# Mutating a nanobody against a Metabacillus acyl-CoA thioesterase

The starting design was a 120-residue nanobody (VHH) with no reliably placed pose on its target, an acyl-CoA thioesterase from Metabacillus. All structures and changes in binding described here came from computation, with nothing measured in the lab.

Target sequence, possibly one domain of the protein: MLHESFVRTRYFESDVYGHINNVSFFIYLEQARVDFFADNNLHKNQEEWSFVVASAHCDYINQAYVNQNLVIRTYIDHIGRKSIKLKHQIMDQASEELIAEGEVVLVHFNFKTQLSEPLDEELVKKLSTYLA

Starting nanobody: QVQLQESGGGLVQAGGSLRLSCAASGRTSGIVAMAWFRQTPGKEREFVAAITLLYGETLYADSVKGRLTISRGNAKNTVSLQMNVLKPDDTAVYYCAAFDKDRVGSPAYWGQGTQVTVSS

Co-folded model of the target and the binder:
């Protein structure tokens, strides 16, 4: 199963040259993860646990432009003992042209112990619906 | 309005280190990422590094990977750039930039810049 987030690229007239900045894609990917966690009731809790970014990467395939509709598709590439790897595809919503690909490794982290810890069965079951 | 203030620039010998800092002030509630760019005279401003403020995800230009490290500071809306093994080619004005949630496609705010000079 794929999770979808929708983004309209925007600019204000004072600073735009027509192409979307590399940093902007990174921000869009972070928002897609926020949406993914919210839609699946996977919430950050500083008293219990959270997913913490261990690594992130983005490959730029085609240019995106201001005032473009994008869809960001998220799936899980791998469920480890203490971690997950998310994959993202940024697509033009209409043409389905691939714009960029992202991946992020997230670690299951206990804030009280300050240690990574295994994913529990309930969490694995929930996340497995997005496994590719 | 958001103001960005860079600090930490200066003169350093090749192979040396500097740590740049940038603090955002004013109406900062919409800032979602901060970044460093650099510019040498006669060239376009070039991306160096960025970090998202929520999860701390980092992005680097290929030319600086392994030598420069961006991190969030302990103070709200503060980022730093640790610069190691500096080369004369790293000489530039370094600009802090910030991305606003309402205008993510390009930086919304820029600092005045801080000079980094690497002598051979």
């Amino acid at each position: 199963m794929l999770h979808e987030s929708f983004v309209r690229t925007r600019y204000f007239e004072s600073d735009v040259y027509g192409h979307i900045n590399n940093v902007s894609f990174f921000i869009y990917l972070e928002q897609a993860r926020v949406d993914f966690f919210a839609d699946n009731n996977l919430h950050k809790n500083q008293e219990e646990w959270s997913f913490v970014v261990a690594s992130a990467h983005c490959d730029y395939i085609n240019q995106a432009y201001v005032n473009q509709n994008l869809v960001i598709r998220t799936y899980i590439d791998h469920i480890g003992r203490k971690s997950i790897k998310l994959k993202h595809q940024i697509m033009d919503q209409a043409s389905e042209e691939l714009i960029a690909e992202g991946e992020v490794v997230l670690v299951h982290f206990n804030f009280k112990t300050q240690l990574s810890e295994p994913l529990d069965e309930e969490l694995v079951k929930k996340l497995s619906t997005y496994l590719a | 309005q958001v103001q960005l203030q860079e600090s930490g620039g200066g003169l350093v010998q090749a192979g040396g280190s500097l740590r740049l800092s940038c603090a955002a002030s004013g109406r900062t509630s919409g800032i979602v990422a901060m970044a460093w760019f650099r510019q040498t005279p006669g060239k376009e401003r070039e991306f160096v590094a960025a970090i998202t403020l929520l999860y701390g995800e980092t992005l680097y230009a290929d030319s600086v990977k392994g030598r420069l490290t961006i991190s969030r500071g302990n103070a709200k809306n503060t980022v730093s750039l640790q610069m190691n093994v500096l080369k004369p080619d790293d000489t530039a004005v370094y600009y802090c930039a910030a991305f606003d949630k309402d205008r993510v496609g390009s930086p919304a705010y820029w600092g005045q810049g801080t000079q980094v000079t690497v002598s051979s």

Residues are numbered sequentially along each chain, without an antibody numbering scheme. In each round a script mutated the incumbent, meaning the best design so far, and the variant was compared with it. Mutated positions always belong to the binder.

## The CDR3 and CDR2 loops

Round 1 made three CDR3 mutations: F to L at position 99, D to L at position 102 and P to R at position 107. With the starting pose uncertain, the old residues had no known partners. The variant was a poorer predicted binder. Its own placement was just as uncertain, so no contact explained the drop.

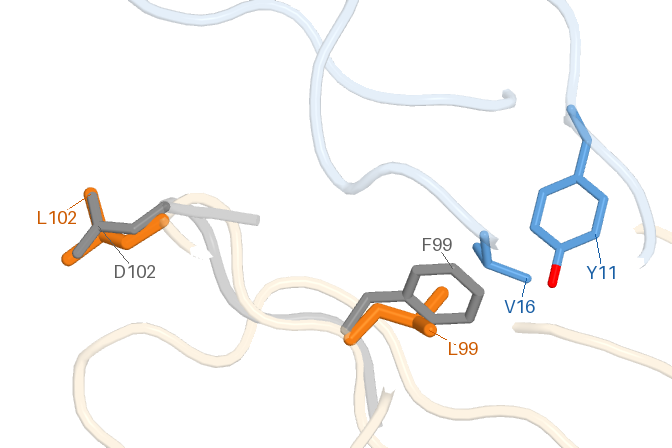
F to L at 99 and D to L at 102 near target Y11 and V16, with the old binder laid onto the new pose (old side chains gray, new ones orange, target residues blue). Each close-up shows one of several predicted models, with close polar atoms joined by dashes; the text follows the consensus of the predictions, so the two can differ.

Round 2 also worked on the unplaced CDR3, with F to Y at position 99, R to L at position 103 and V to N at position 104. Predicted binding stayed about level. Rearranging polar and greasy groups in this way produced no convincing pose, and the starting design remained the incumbent.

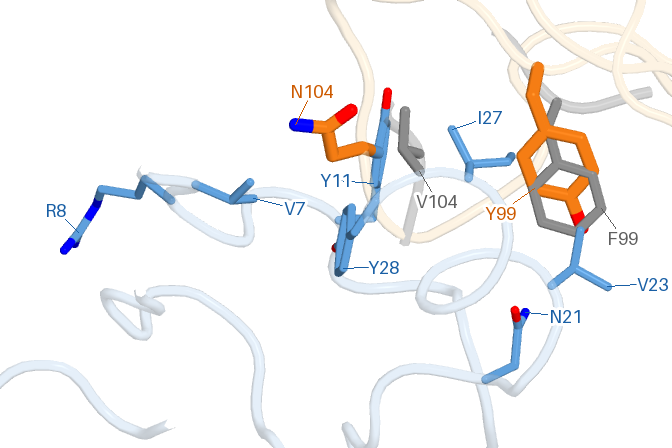
V to N at 104 and F to Y at 99, with target residues including V23, I27 and Y28.

Round 3 tried Y to M at position 55 alone, replacing a CDR2 aromatic of unknown contacts with a flexible hydrophobic chain. It made little difference to predicted binding. The pose stayed unresolved, and the mutation was not kept.

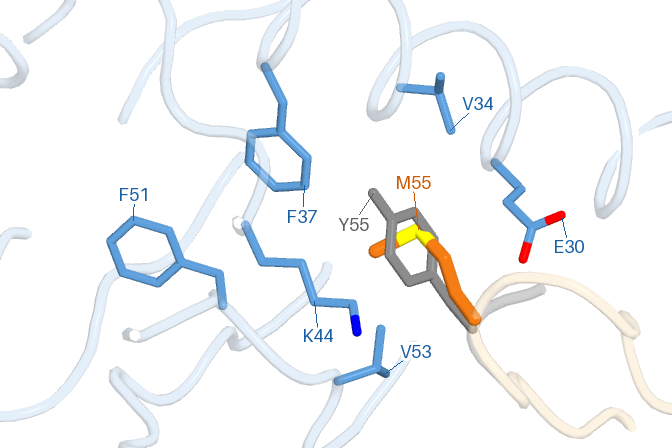
Y to M at 55, with target residues including E30, F37 and V53.

## CDR1 and the other loops

Round 4 combined A to Y at position 33 in CDR1 with E to N at position 57 and L to F at position 59 in CDR2. None of the old residues had a defined partner. This variant was predicted to bind more weakly. It had added aromatic bulk and removed a charge, but without a trustworthy pose the cause stayed unknown.

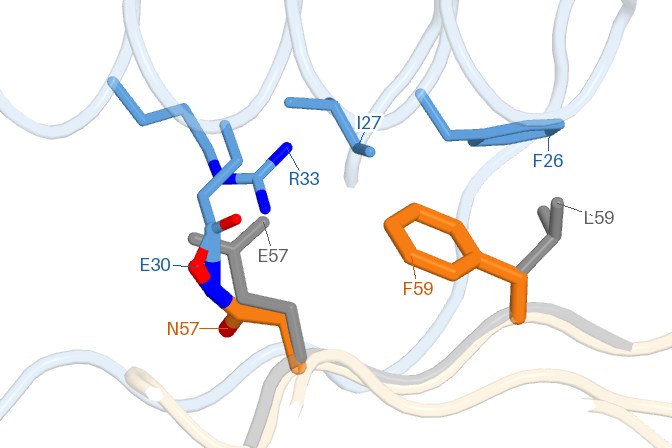
E to N at 57 and L to F at 59 near target F26, I27, E30 and R33, with the old binder laid onto the new pose.

Round 5 took A to N at position 33, Y to Q at position 55 and L to V at position 59, again at sites with no assignable contacts. The result was a poorer predicted binder. This more polar set also failed to settle on the target, leaving no structural explanation.

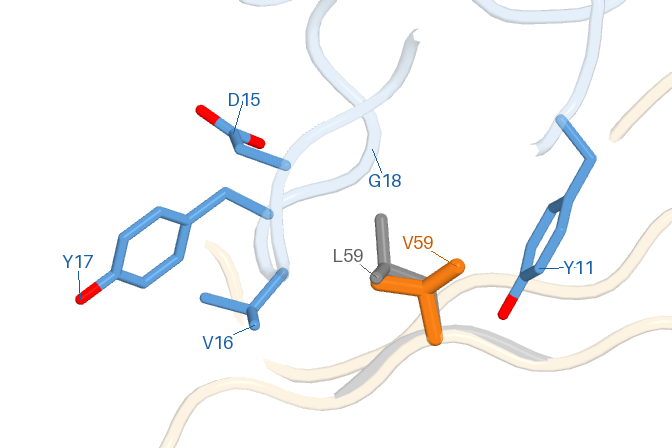
L to V at 59 near target Y11 and D15 to G18, with the old binder laid onto the new pose.

Round 6 tested P to T at position 107, where the CDR3 proline had no established partner. Predicted binding weakened, and the pose remained uncertain. Proline restricts the backbone, so its removal may have loosened the loop, though no contacts supported that guess.

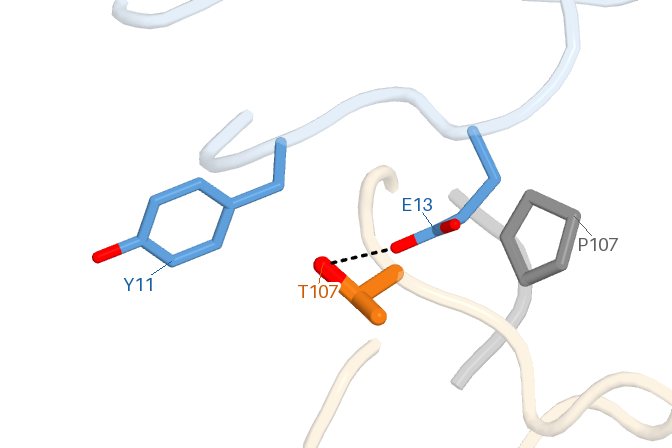
P to T at 107 near target Y11 and E13, with the old binder laid onto the new pose.

Round 7 made one CDR1 mutation, V to L at position 32, another residue without known contacts. The variant was predicted to bind far more tightly and became the incumbent. A well-defined pose appeared, with binder L32 resting against Q31 and V34 on a target helix. Leucine reaches farther than valine and does not branch next to the backbone, which probably let it fit that surface and help seat the nanobody.

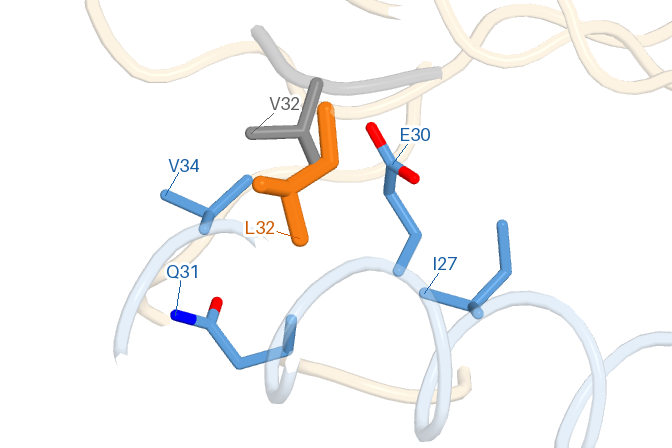
V to L at 32 near target I27, E30, Q31 and V34, with the old binder laid onto the new pose.

## The helical face and nearby target loops

Round 8 brought E to M at position 57, V to G at position 104 and S to F at position 106. Binder E57 had touched target F26, V53 and A56 and formed a salt bridge with R33, while lying near the like-charged E30. Binder V104 had contacted target I27, Y28 and Q31, and binder S106 had lain against target F12 and E13.

The trio gave a better predicted binder, and all three mutations were carried forward. M57 packed against target F26, R33 and V53, the G104 backbone hydrogen-bonded to target Y28, and F106 settled among target R10, Y11, D15, Y17, I20 and V66. Elsewhere, binder F37, R45 and K101 picked up target Y17, V16 and Q31 respectively, while binder Y55 lost a backbone hydrogen bond to target V53. Relief of charge repulsion, a closer backbone approach and aromatic burial could each have helped, but their shares could not be separated.

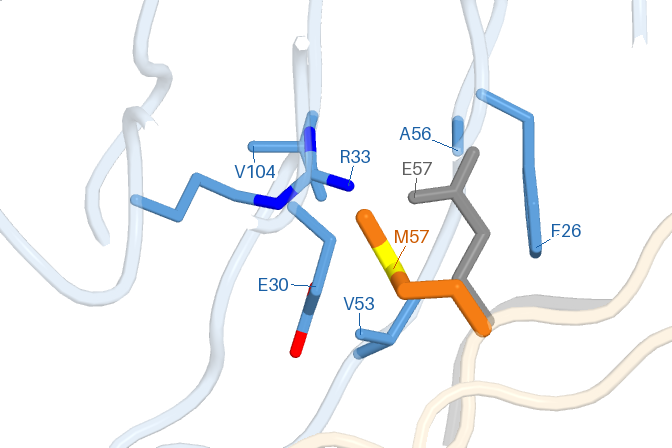
E to M at 57, with target residues including F26, E30, R33, V53 and A56.

Round 9 made T to S at position 52, R to S at position 103 and G to D at position 105. Binder T52 had rested on target F26 and E30. R103 had touched target F12 and salt-bridged to D15, and the G105 backbone had hydrogen-bonded to target S24. The variant was a much poorer predicted binder and had no dependable pose. Losing an ion pair and putting a charged side chain at a close backbone contact were both plausible causes.

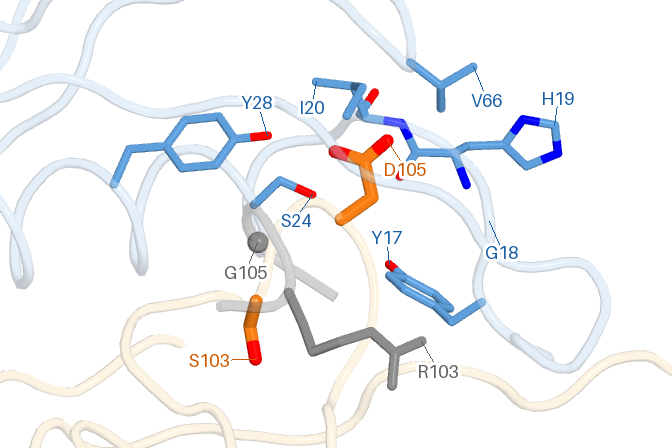
G to D at 105 and R to S at 103 near target Y17, I20, S24 and Y28, with the variant laid onto the earlier design's pose.

Round 10 tried T to L at position 52, L to F at position 59 and G to S at position 105. Binder T52 and G105 had the contacts just described, and L59 had covered target N22, V23 and F26. Predicted binding fell sharply, and the pose became uncertain. Every replacement was larger than the original, so crowding may have been responsible.

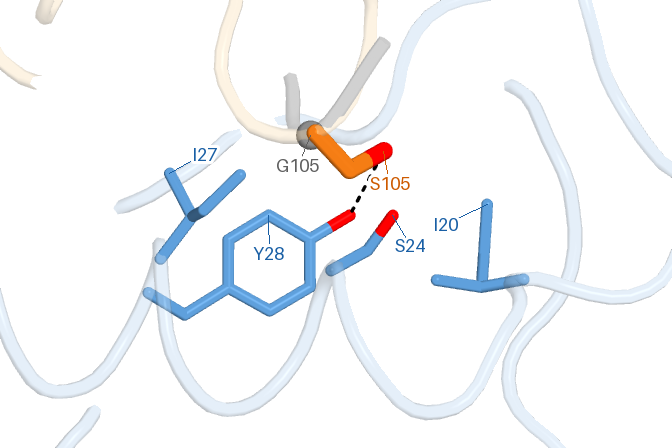
G to S at 105, with target I20, S24, I27 and Y28.

Round 11 combined L to T at position 32, K to R at position 101 and G to L at position 104. Binder L32 had sat on target Q31 and V34, K101 had touched target Q31 and paired with D35, and G104 had bonded to target Y28. This design was predicted to bind far more weakly, with no clear placement. Arginine preserved the charge, making the shortened residue 32 and the bulkier residue 104 likelier suspects.

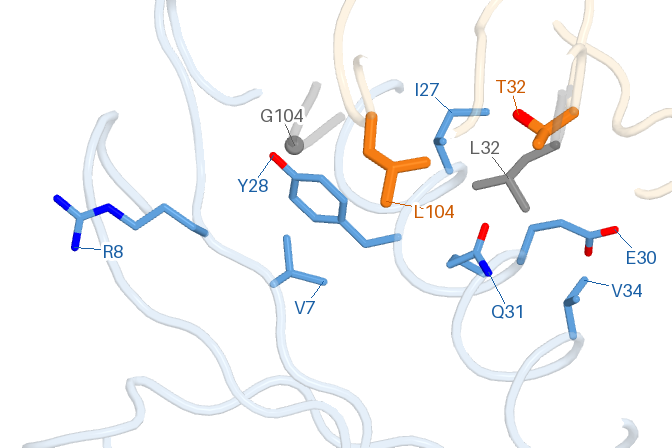
G to L at 104 and L to T at 32, with target residues including Y28, Q31 and V34.

## CDR2 at the helix, and its CDR3 partners

Round 12 made L to F at position 54, D to N at position 102 and F to L at position 106. Binder L54 had only grazed target E30 and V34, and D102 had brushed target R10. F106 had occupied the site around target Y17, I20 and V66.

The variant was a poorer predicted binder, and its pose moved. F54 packed on target V34, binder residues 52, 54 and 55 gained hydrogen bonds to target E30, and N102 made a backbone hydrogen bond to target R10. However, L106 touched only target F12, and the framework contacts with target V16 and Y17 disappeared. Leaving the phenylalanine's site probably outweighed the gains in CDR2.

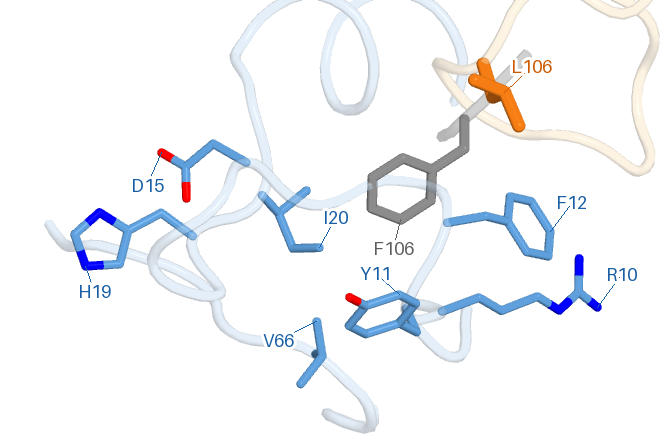
F to L at 106, with target residues including R10, F12, D15, I20 and V66.

Round 13 grouped L to F at position 54 with Y to M at position 55 and K to R at position 101. Binder L54 had hardly engaged the helix, Y55 had lain on target F37, F51 and V53, and K101 had contacted target Q31 and D35.

This combination was predicted to bind more tightly and took over as incumbent. F54 spread across target R33, V34 and F37, while M55 reached target R33, F37, V53 and L106. Both backbones hydrogen-bonded to target E30, binder T52 gained a bond to it too, and R101 kept the lysine's contacts. Fuller hydrophobic coverage around a well-bonded glutamate likely helped, although no mutation was isolated here. Methionine at 55 had been neutral in round 3, so any benefit presumably depended on its surroundings.

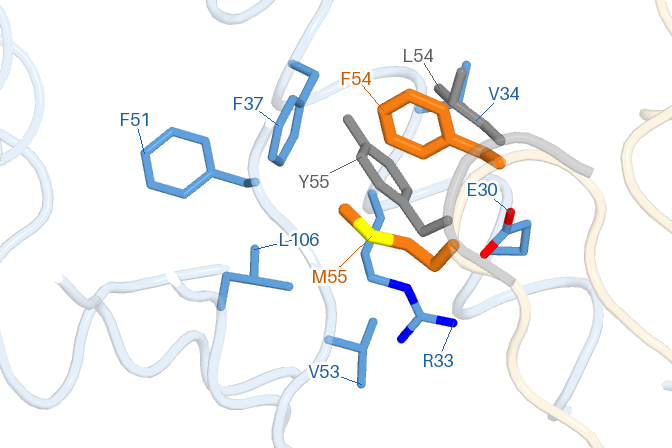
Y to M at 55 and L to F at 54, with target residues including E30, R33, V34, F37 and V53.

Round 14 tried L to V at position 32, G to S at position 105 and P to V at position 107. In the incumbent, binder L32 lay against target E30 and Q31, G105 bonded to target S24, and P107 just reached target D15. A much poorer predicted binder resulted, in a shifted pose. V32 retained only target Q31, S105 skimmed target R10, and V107 had no consistent partner. Binder G104 also lost its bond to target Y28, suggesting that CDR3 had been unseated while CDR1's hold shrank.

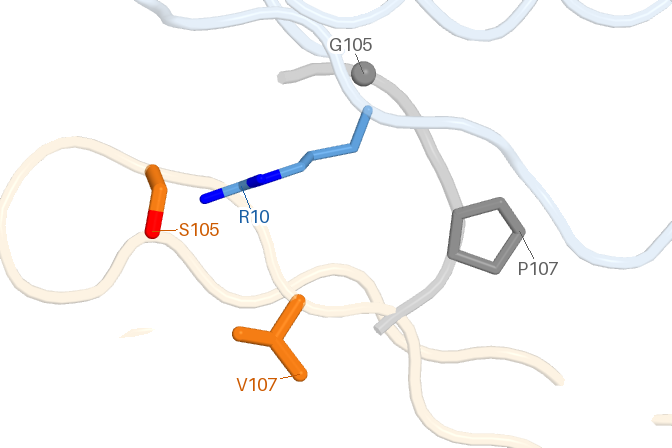
G to S at 105 and P to V at 107 near target R10, with the old binder laid onto the new pose.

Round 15 made L to V at position 32, F to L at position 54 and F to Y at position 99. Binder L32 and F54 had covered the target helix between E30 and F37, and F99 had packed against target V23 and I27. The design was predicted to bind much more weakly and could no longer be placed reliably. Round 7 made the return to valine a strong suspect, though a smaller residue 54 or a hydroxyl in a hydrophobic patch could have contributed.

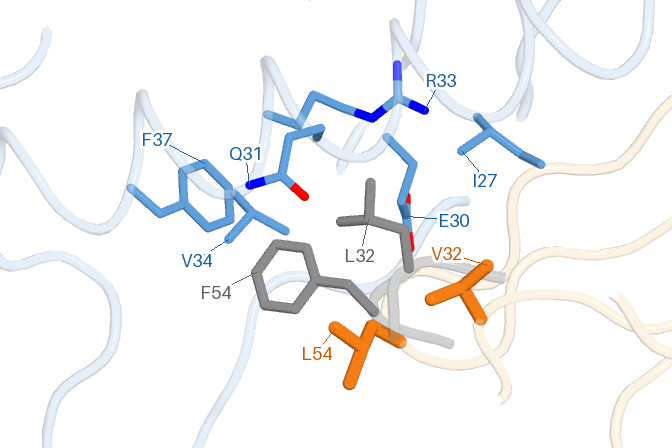
F to L at 54 and L to V at 32, with target residues including E30, Q31, V34 and F37.

## The CDR3 backbone and the site around target I20

Round 16 tested G to S at position 105 alone, where the glycine backbone had bonded to target S24. The variant was a poorer predicted binder. Serine hydrogen-bonded to target S24 and, through its backbone, to E13, and it also touched target V23. Yet binder G104 lost its bond to target Y28, F106 lost target R10 while gaining F12, and M57 lost target R33. Even a small side chain seemed to disturb the loop's fit, so extra local contacts did not mean a better interface.

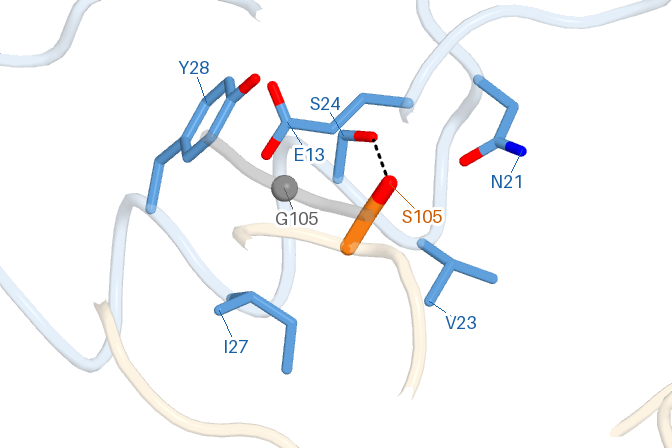
G to S at 105, with target residues including E13, V23, S24 and Y28.

Round 17 combined L to F at position 59, D to E at position 102 and F to Y at position 106. Binder L59 had touched target N22, V23 and F26, and D102 had grazed target R10. F106 had nestled among target R10, D15, Y17, H19, I20 and V66.

Predicted binding was far weaker. E102 made a backbone hydrogen bond to target R10, but Y106 contacted only target R10 and F12. F59 lost target N22, and binder A50 and T52 came away from target F26. The phenylalanine's site may have had no room for a hydroxyl, and the larger residue 59 may have lifted CDR2.

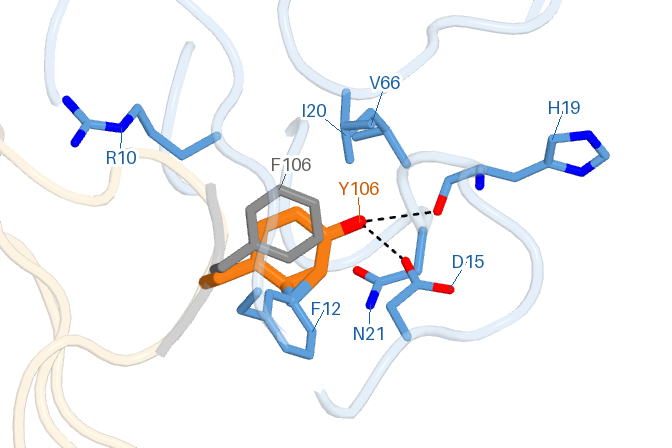
F to Y at 106, with target residues including R10, F12, H19, I20 and V66.

Round 18 made R to N at position 101, R to N at position 103 and G to T at position 105. The binder's arginines had formed salt bridges with target D35 and D15 respectively, and G105 had bonded to target S24. This was a far poorer predicted binder. N101 and N103 made only glancing contact with target Q31 and R10, while T105 pressed on target T9, S24 and Y28. The bond from binder G104 to target Y28 vanished again. Lost charge pairing probably compounded the cost of a side chain at 105.

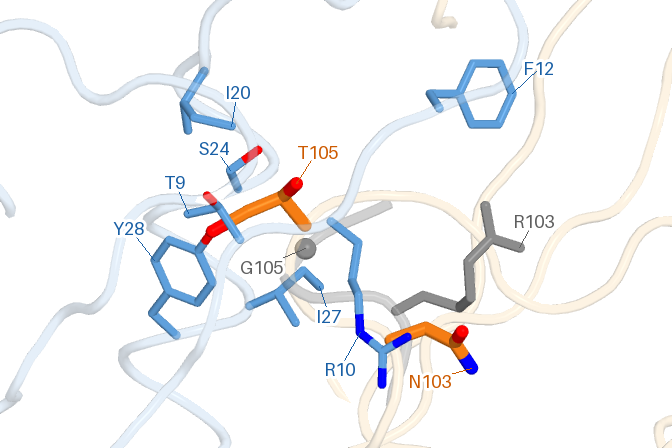
G to T at 105 and R to N at 103, with target residues including T9, F12, S24 and Y28.

## What this target wants from a binder

The best design was the round 13 incumbent, which had a confidently modelled interface and was a far better predicted binder than the start. It carried L32 from round 7, M57, G104 and F106 from round 8, and F54, M55 and R101 from round 13.

Final nanobody: QVQLQESGGGLVQAGGSLRLSCAASGRTSGILAMAWFRQTPGKEREFVAAITLFMGMTLYADSVKGRLTISRGNAKNTVSLQMNVLKPDDTAVYYCAAFDRDRGGFPAYWGQGTQVTVSS

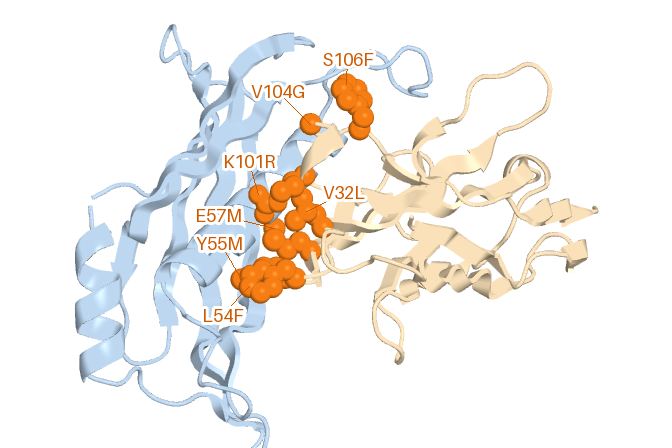
The whole final complex, with the target pale blue, the binder pale orange and side chains that differ from the start as orange spheres.

Along the target's helical face, the predictions favored hydrophobic coverage. The clearest case was leucine at binder position 32, against target E30 and Q31. Binder F54, M55 and M57 covered the surface around target F26, R33, V34, F37 and V53, with T52 and the CDR2 backbone hydrogen-bonding to target E30. Binder L59 and F99 met the patch around target V23, and framework residues added packing on target V16, Y17 and V23.

In CDR3, the predictions favored long positive side chains at 101 and 103, facing target D35 and D15. They also favored glycines at 104 and 105, whose backbones bonded to target Y28 and S24, and phenylalanine at 106 in the site around target Y17, I20 and V66.

The best-supported things to avoid were a short, beta-branched residue at 32 and a side chain at 105. Leucine or tyrosine at 106, phenylalanine at 59 and loss of the salt bridges also accompanied weaker predicted binding, but only in combination with other mutations, so those warnings were less certain.